# Nanobody interface with PTS lactose/cellobiose transporter subunit IIA

The target is PTS lactose/cellobiose transporter subunit IIA from Eubacteriales.

Target sequence: MENLEITAVTLISNAGMAKSAAFEALQCVKSGSKEEAFKKLEEGDAYFSEAHRIHADLIQREAAGEDIKASLLMMHTEDQLNSAEMIRSLVRELIDVLI

Starting nanobody, numbered sequentially along the chain: QVQLVESGGGLVQAGGSLKVSCAASGRTFSDLSLAWFRQAPGKEREFVSGISYTGRTTYADSVKGRFTISRDNTKNTVSLQMDSLKPEDTAVYYCAAGYVFAKGLRNPDEYDYWGQGTQVTVSS

Computed backbone of the complex, before any changes:
Amino acid sequence: MENLEITAVTLISNAGMAKSAAFEALQCVKSGSKEEAFKKLEEGDAYFSEAHRIHADLIQREAAGEDIKASLLMMHTEDQLNSAEMIRSLVRELIDVLI
Amino acid sequence: QVQLVESGGGLVQAGGSLKVSCAASGRTFSDLSLAWFRQAPGKEREFVSGISYTGRTTYADSVKGRFTISRDNTKNTVSLQMDSLKPEDTAVYYCAAGYVFAKGLRNPDEYDYWGQGTQVTVSS
């Protein structure tokens, strides 16, 4: 039987790494490295895609009738995924405007 | 690597309209800023219009109000709608792409990737 705790932690970890990469991209701009900033955003996109894939799989399984139990940890996957997307979008806008 | 291919050039009467498009191949199109430059025979290449990766646009004064740049990240294309064309708009139009922020859109040195160009000719 799959351990949903490990699945949720993996999702949250990837979302966290996506957020970290976005903040690193902002730091690269302060040093004047445009290409390095975009590389960091690209790294973040890879982490976000993995988190999104895990989340999409869980949604599909629940829609197909699997009982995906709600928990504080599982609800945390939603807020971490949303915040990672929001931070990425905000950082991309700030980078475009600040330089 | 990014490869850019322009299309849509041609001959048009003064006062007419033309749309040029540029198709990009490769990943990361949504991270790239895109621009159109043009070069008439015997003249220096000049900036026409640019669009940043977040969609911010800039236009050369000579085309403002007549040209509209747009991008479609799902088709990996950037387009330039050119209205109210004048003979002075006759040039080879080049598509350019790079990791360029909004304030740098006018600078050709900021762009790493360039197309081969498409000829636009506006007759009197």
């Amino acid at each position: 039987m799959e351990n949903l705790e490990i699945t949720a932690v993996t999702l949250i970890s990837n979302a966290g790494m996506a957020k970290s990469a976005a903040f690193e991209a902002l730091q690269c701009v302060k040093s004047g490295s445009k290409e390095e900033a975009f590389k960091k955003l690209e790294e973040g996109d890879a982490y976000f895609s993995e988190a999104h894939r895990i989340h999409a799989d869980l949604i599909q399984r629940e829609a197909a009738g699997e009982d995906i139990k709600a928990s504080l940890l599982m609800m945390h996957t939603e807020d971490q995924l949303n915040s990672a997307e929001m931070i990425r979008s905000l950082v991309r806008e700030l980078i475009d405007v600040l330089i | 690597q990014v490869q850019l291919v322009e299309s849509g050039g041609g001959l048009v009467q003064a006062g007419g309209s033309l749309k040029v498009s540029c198709a990009a191949s490769g990943r990361t199109f949504s991270d790239l800023s895109l621009a159109w430059f043009r070069q008439a025979p015997g003249k220096e290449r000049e900036f026409v219009s640019g669009i940043s990766y977040t969609g911010r646009t800039t236009y050369a004064d000579s085309v403002k109000g007549r040209f509209t740049i747009s991008r479609d990240n799902t088709k990996n294309t950037v387009s330039l709608q050119m209205d109210s064309l004048k003979p002075e708009d006759t040039a080879v139009y080049y598509c350019a792409a790079g990791y360029v922020f909004a304030k740098g859109l006018r600078n050709p040195d900021e762009y790493d990737y360039w197309g081969q160009g498409t000829q636009v000719t506006v007759s009197s």

All structures and binding effects here come from computational prediction, not from measurement.

## CDR2 and CDR3 against target F38 and D96

Y53F appears beneficial to predicted binding. In the binder's CDR2, Y53 rests against target F38, R92 and D96 and hydrogen-bonds to the backbone of the last two. Phenylalanine gives up those bonds but keeps the packing, and binder T54 gains contact with target R92. The ring probably matters more than the hydroxyl here. Y53F joins the parent sequence, the best design so far.

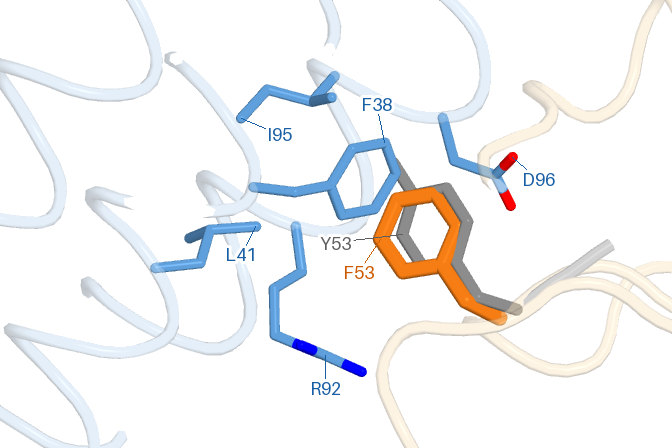
Y53F beside target F38, R92 and D96, with the old side chain in gray, the new one in orange and target residues in blue. Each close-up shows one of several predicted models, with close polar atoms joined by dashes; the description keeps to bonds found in a majority of the models.

Relative to the parent sequence, F101L with A102R seems to strongly disfavor complex formation in the model. In the parent's CDR3, F101 lies against target V29, K34, F38, I95 and D96, while A102 hydrogen-bonds to D96 through its backbone. The mutant cannot be placed reliably on the target. A smaller nonpolar contact or a crowding arginine could be responsible, and the two cannot be separated. Neither is kept.

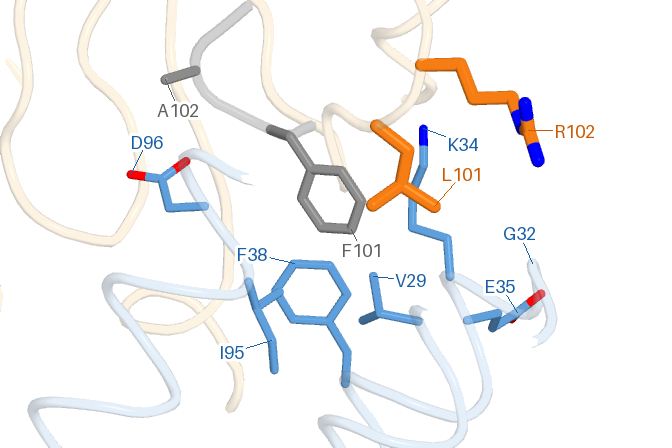
F101L and A102R laid onto the parent's pose, near target K34, F38, I95 and D96.

In silico, F53L should sharply lower affinity for the target. Leucine is still hydrophobic, but it lacks the flat face that binder F53 presents to target F38, R92 and D96, and no dependable complex emerges. Hydrophobicity alone is apparently not enough, so F53 stays.

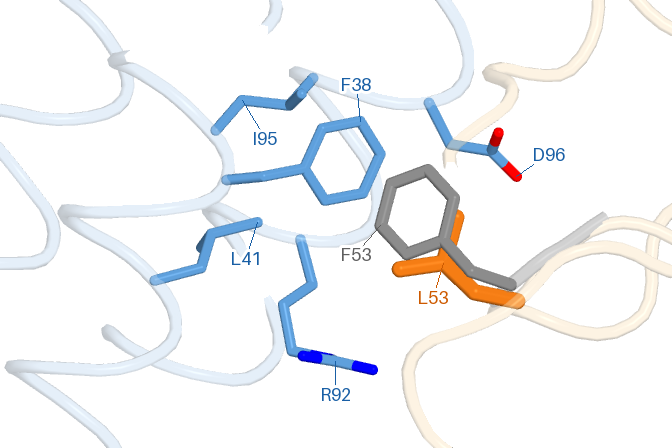
F53L with target F38, L41, R92, I95 and D96.

The T54I mutant's predicted binding is far weaker than that of the parent sequence. T54, in CDR2, touches target R92 and D96 and hydrogen-bonds to D96. Isoleucine keeps the branched shape but has no hydroxyl and puts extra carbon beside a carboxylate. That may be why its binding mode is uncertain, and the change is dropped.

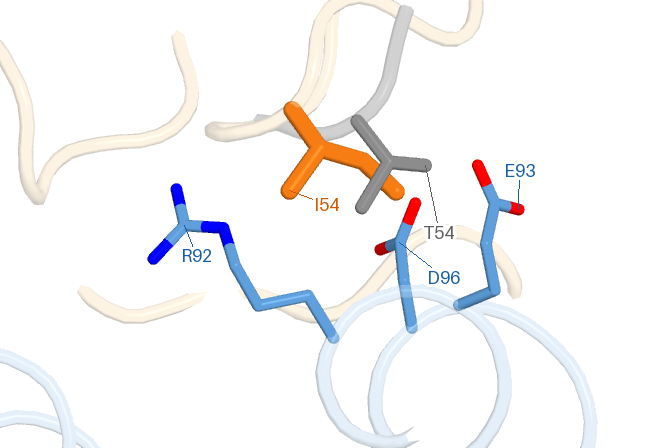
T54I near target R92, E93 and D96.

Y99I appears highly detrimental to modelled binding. Binder Y99, in CDR3, leans on target F38, whereas the mutant has no trustworthy placement. A short, branched side chain probably cannot reproduce the contact between aromatic residues. The tyrosine is retained.

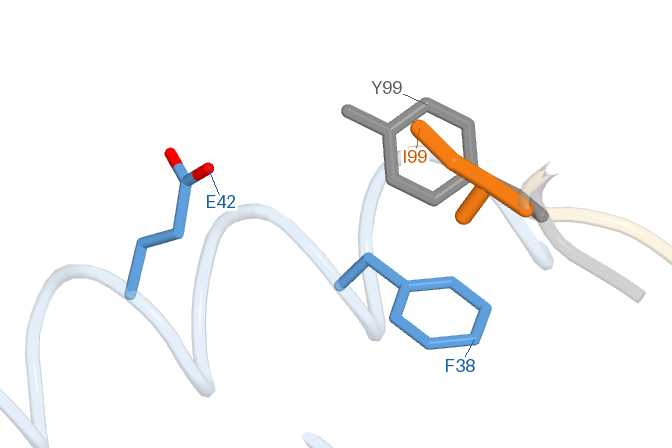
Y99I laid onto the parent's pose, beside target F38 and E42.

Compared with the parent sequence, F53W is predicted to strongly disfavor complex formation. Tryptophan preserves aromatic character, yet the model no longer settles on a binding mode. The space binder F53 occupies among target F38, R92 and D96 may suit a single ring but not a fused pair. The change is discarded.

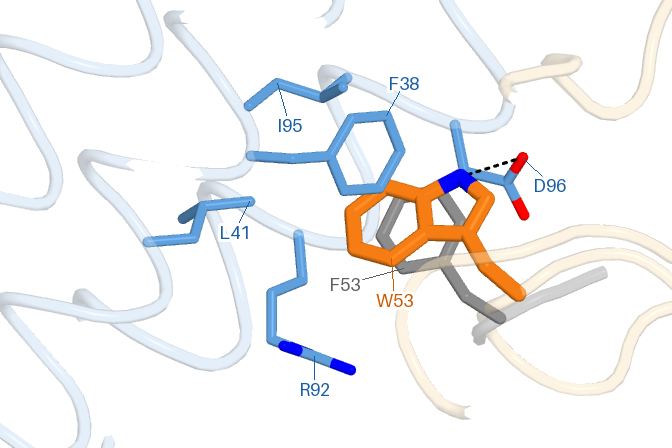
F53W among target F38, L41, R92, I95 and D96.

In silico, S52W should greatly reduce affinity. S52, in CDR2, hydrogen-bonds to target D96. Tryptophan removes that hydroxyl and adds considerable bulk, and the mutant yields no credible complex. The close approach to D96 likely calls for a small polar residue, and S52 stays.

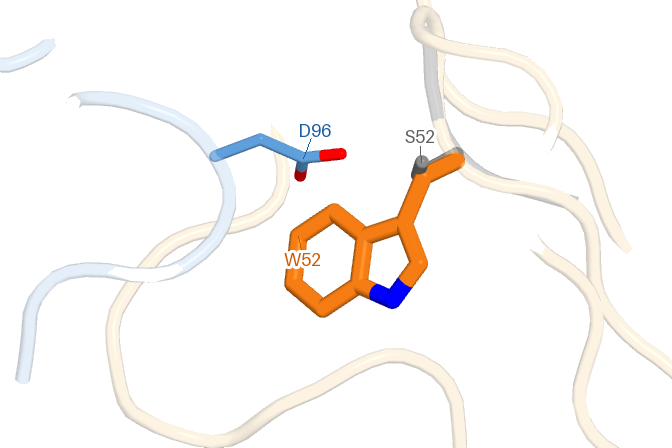
S52W laid onto the parent's pose, next to target D96.

For the F101V mutant, computed binding is stronger than that of the parent sequence. Valine gives up the phenylalanine's contacts with target V29 and K34, keeps F38, I95 and D96, and reaches target I99. Elsewhere, binder F53 now touches target I95, and binder K103 hydrogen-bonds to the backbone of target I99. A compact nonpolar side chain may let both loops settle more closely. F101V is carried forward alongside Y53F.

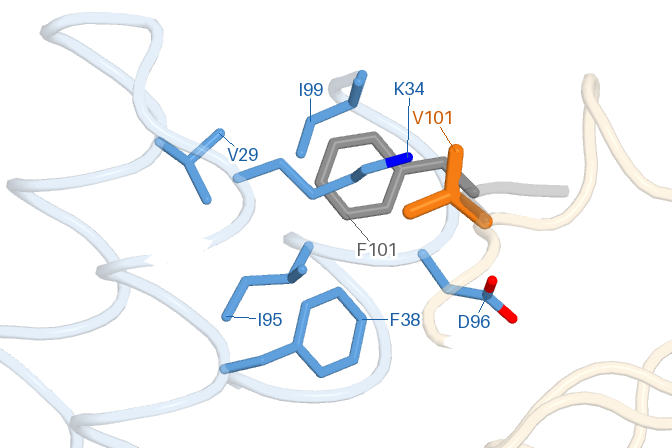
F101V with target V29, K34, F38, I95, D96 and I99.

## Polar contacts around target E93 and D96

R56K appears inconsequential for predicted binding. R56, in CDR2, forms salt bridges with target E93 and D96 and touches V97. Of these, lysine keeps only the bridge to E93, which suggests that the other contacts are dispensable. The parent sequence keeps its arginine.

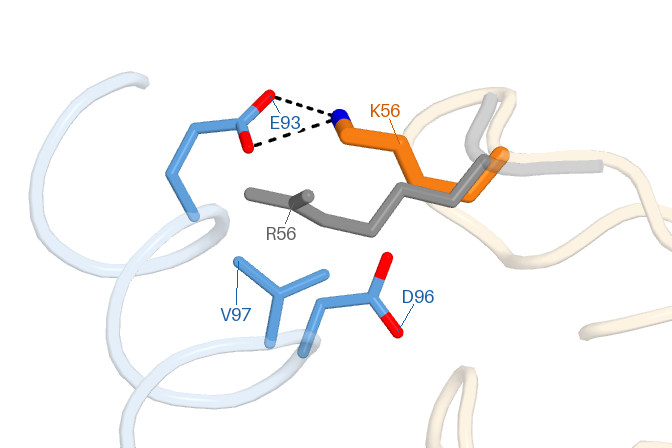
R56K near target E93, D96 and V97.

Relative to the parent sequence, A102K seems to weigh heavily against complex formation in the model. Binder A102 hydrogen-bonds to target D96 through its main chain, so CDR3 runs very close to the target here. Lysine might seem a natural partner for aspartate, but the mutant's placement is unreliable. As may have happened with arginine, a long side chain could disturb that close approach. A102 is kept.

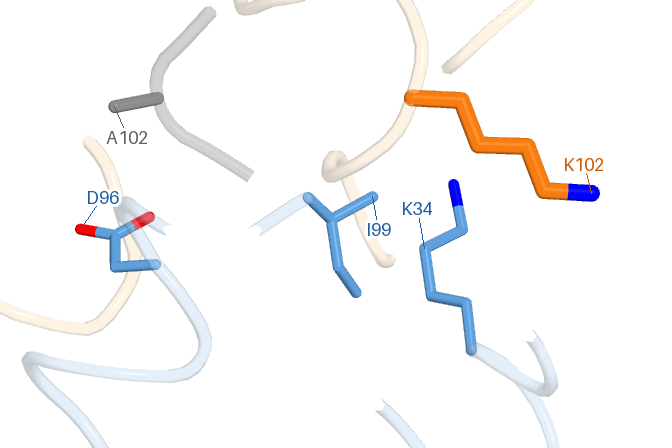
A102K laid onto the parent's pose, near target K34, D96 and I99.

## CDR1 and CDR3 along the helix bearing target F38

In silico, D31V together with A102K should lower affinity substantially. D31, in CDR1, forms a salt bridge with target R92 but also sits near the like-charged D45. Valine removes the charge, while lysine again replaces the alanine beside target D96. No convincing complex results. Since A102K does the same alone, this mutant says little about D31V, and the pair is set aside.

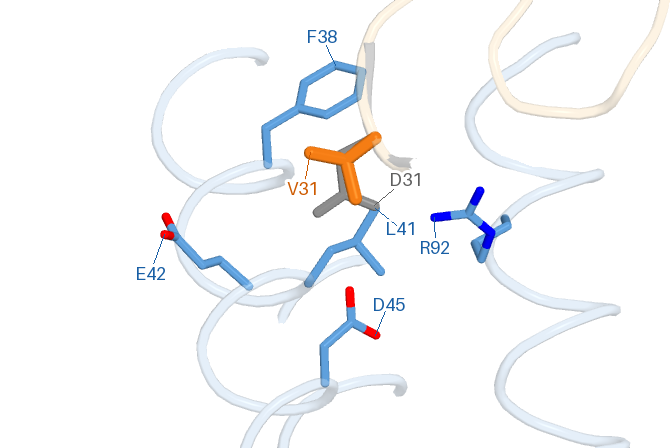
D31V laid onto the parent's pose, near target L41, E42, D45 and R92.

The mutant carrying V100K and V101L has far weaker predicted binding than the parent sequence. In CDR3, V100 only grazes target F38 and D96, while V101 nestles against target F38, I95, D96 and I99. The mutant's position on the target is unresolved. Leucine may be the wrong shape or the new charge may unsettle the loop, but neither is tested alone. Both valines stay.

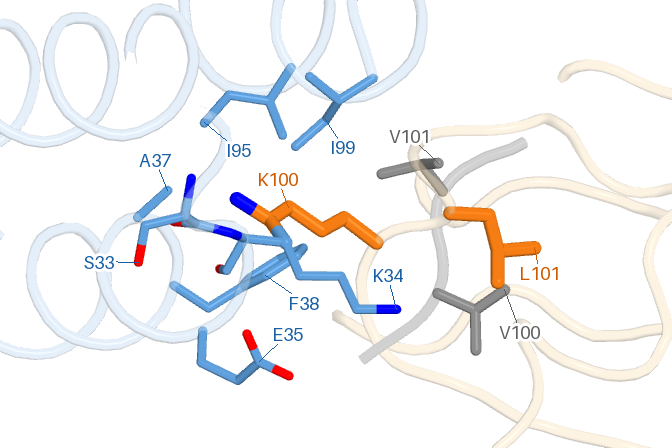
V101L and V100K near target K34, E35, F38, I95 and I99.

V101H appears very harmful to computed binding. Histidine touches target K34 and F38 but loses the valine's contacts with I95, D96 and I99. The bond from binder K103 to the backbone of target I99 also disappears. Phenylalanine was tolerated here, so polarity is a likelier explanation than size, with imidazole poorly suited to the isoleucine surface. V101 is retained.

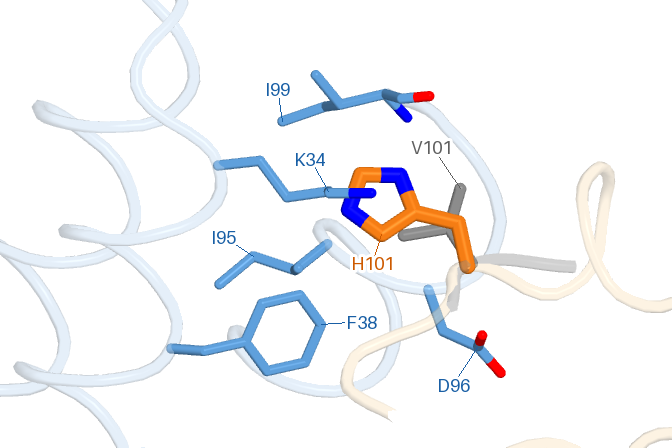
V101H with target K34, F38, I95, D96 and I99.

Against the parent sequence, Y99S is predicted to markedly disfavor complex formation. Serine offers a hydroxyl but no ring to cover target F38, and the model finds no reliable arrangement. Together with Y99I, this suggests that binder position 99 needs a large aromatic side chain. The change is dropped.

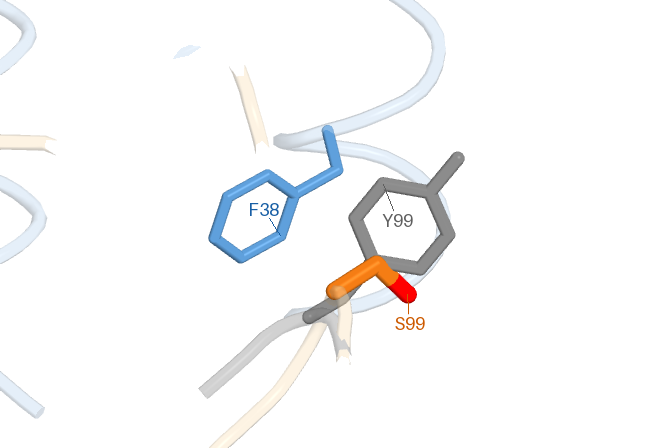
Y99S laid onto the parent's pose, beside target F38.

In silico, F53S should cut affinity severely. In this parent, binder F53 contacts target F38, R92, I95 and D96, and its backbone hydrogen-bonds to R92. Serine could in principle keep a backbone bond, but it would leave most of that space empty, and the complex becomes uncertain. The ring again looks necessary, so F53 stays.

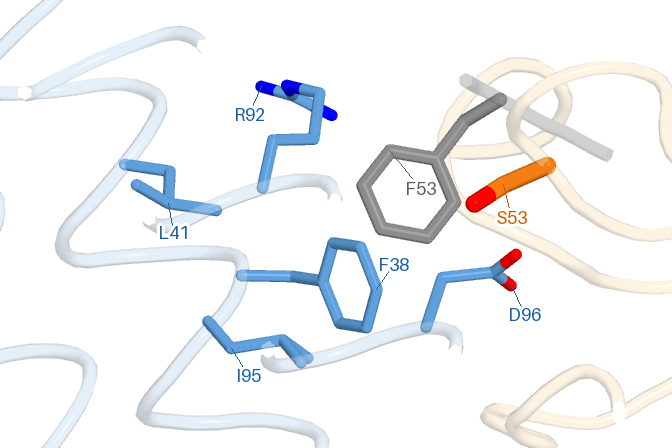
F53S among target F38, L41, R92, I95 and D96.

For D31V combined with R56K, modelled binding is stronger than that of the parent sequence. Binder position 31 loses its salt bridge to target R92 but escapes the nearby charge of D45, and the valine rests on target L41 and E42. CDR1 also gains hydrogen bonds, from T28 to target E42 and from S30 to target D45. In CDR2, K56 keeps the contacts with target E93 and V97 but not D96, and T54 loses contact with E93.

R56K alone made little difference on the same parent, so D31V is the likelier source of the gain, although it is not tested by itself. Removing an acid probably lets CDR1 approach this acidic stretch. Both changes are kept.

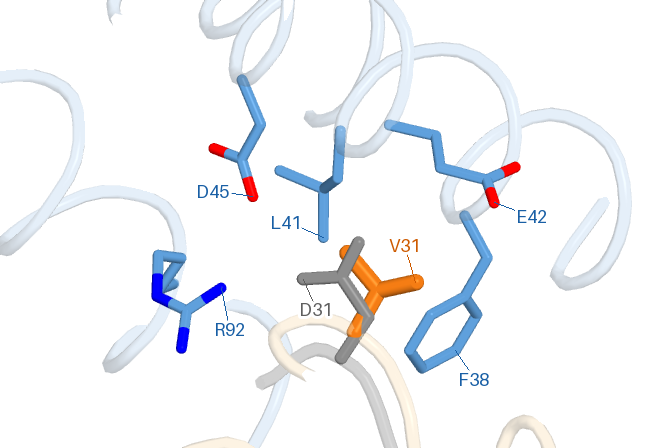
D31V near target F38, L41, E42, D45 and R92.

## The whole interface

The best design carries D31V, Y53F, R56K and F101V. It is predicted to bind far better than the starting nanobody, and its interface is modelled with confidence.

Final sequence: QVQLVESGGGLVQAGGSLKVSCAASGRTFSVLSLAWFRQAPGKEREFVSGISFTGKTTYADSVKGRFTISRDNTKNTVSLQMDSLKPEDTAVYYCAAGYVVAKGLRNPDEYDYWGQGTQVTVSS

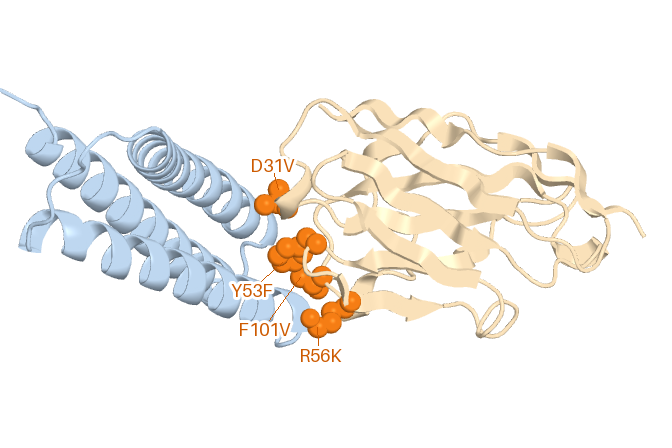
The whole final complex, with the target in pale blue, the binder in pale orange and side chains that differ from the start as orange spheres.

The predictions favor a binder that covers the nonpolar patch of target F38, L41 and I95. Binder position 53 does best with phenylalanine and tolerates tyrosine, but not leucine, serine or tryptophan. Position 99 prefers tyrosine to isoleucine or serine. Position 101 does best with compact, nonpolar valine and poorly with histidine, while leucine there fared badly but only alongside other changes.

Target D96 is the polar center, engaged by the hydroxyls of binder S52 and T54 and the backbone of A102. The predictions favor keeping these residues small, with both hydroxyls intact, and avoiding long basic side chains at 102. Either arginine or lysine at binder position 56 can pair with target E93.

Near target E42 and D45, the models appear to prefer an uncharged, nonpolar residue at binder position 31 to an acid, even at the cost of a salt bridge. Binder T28 and S30 supply hydrogen bonds there. Salt bridges from binder R27 to target E42 and from binder E110 to target K34 complete the predicted rim, though neither was varied.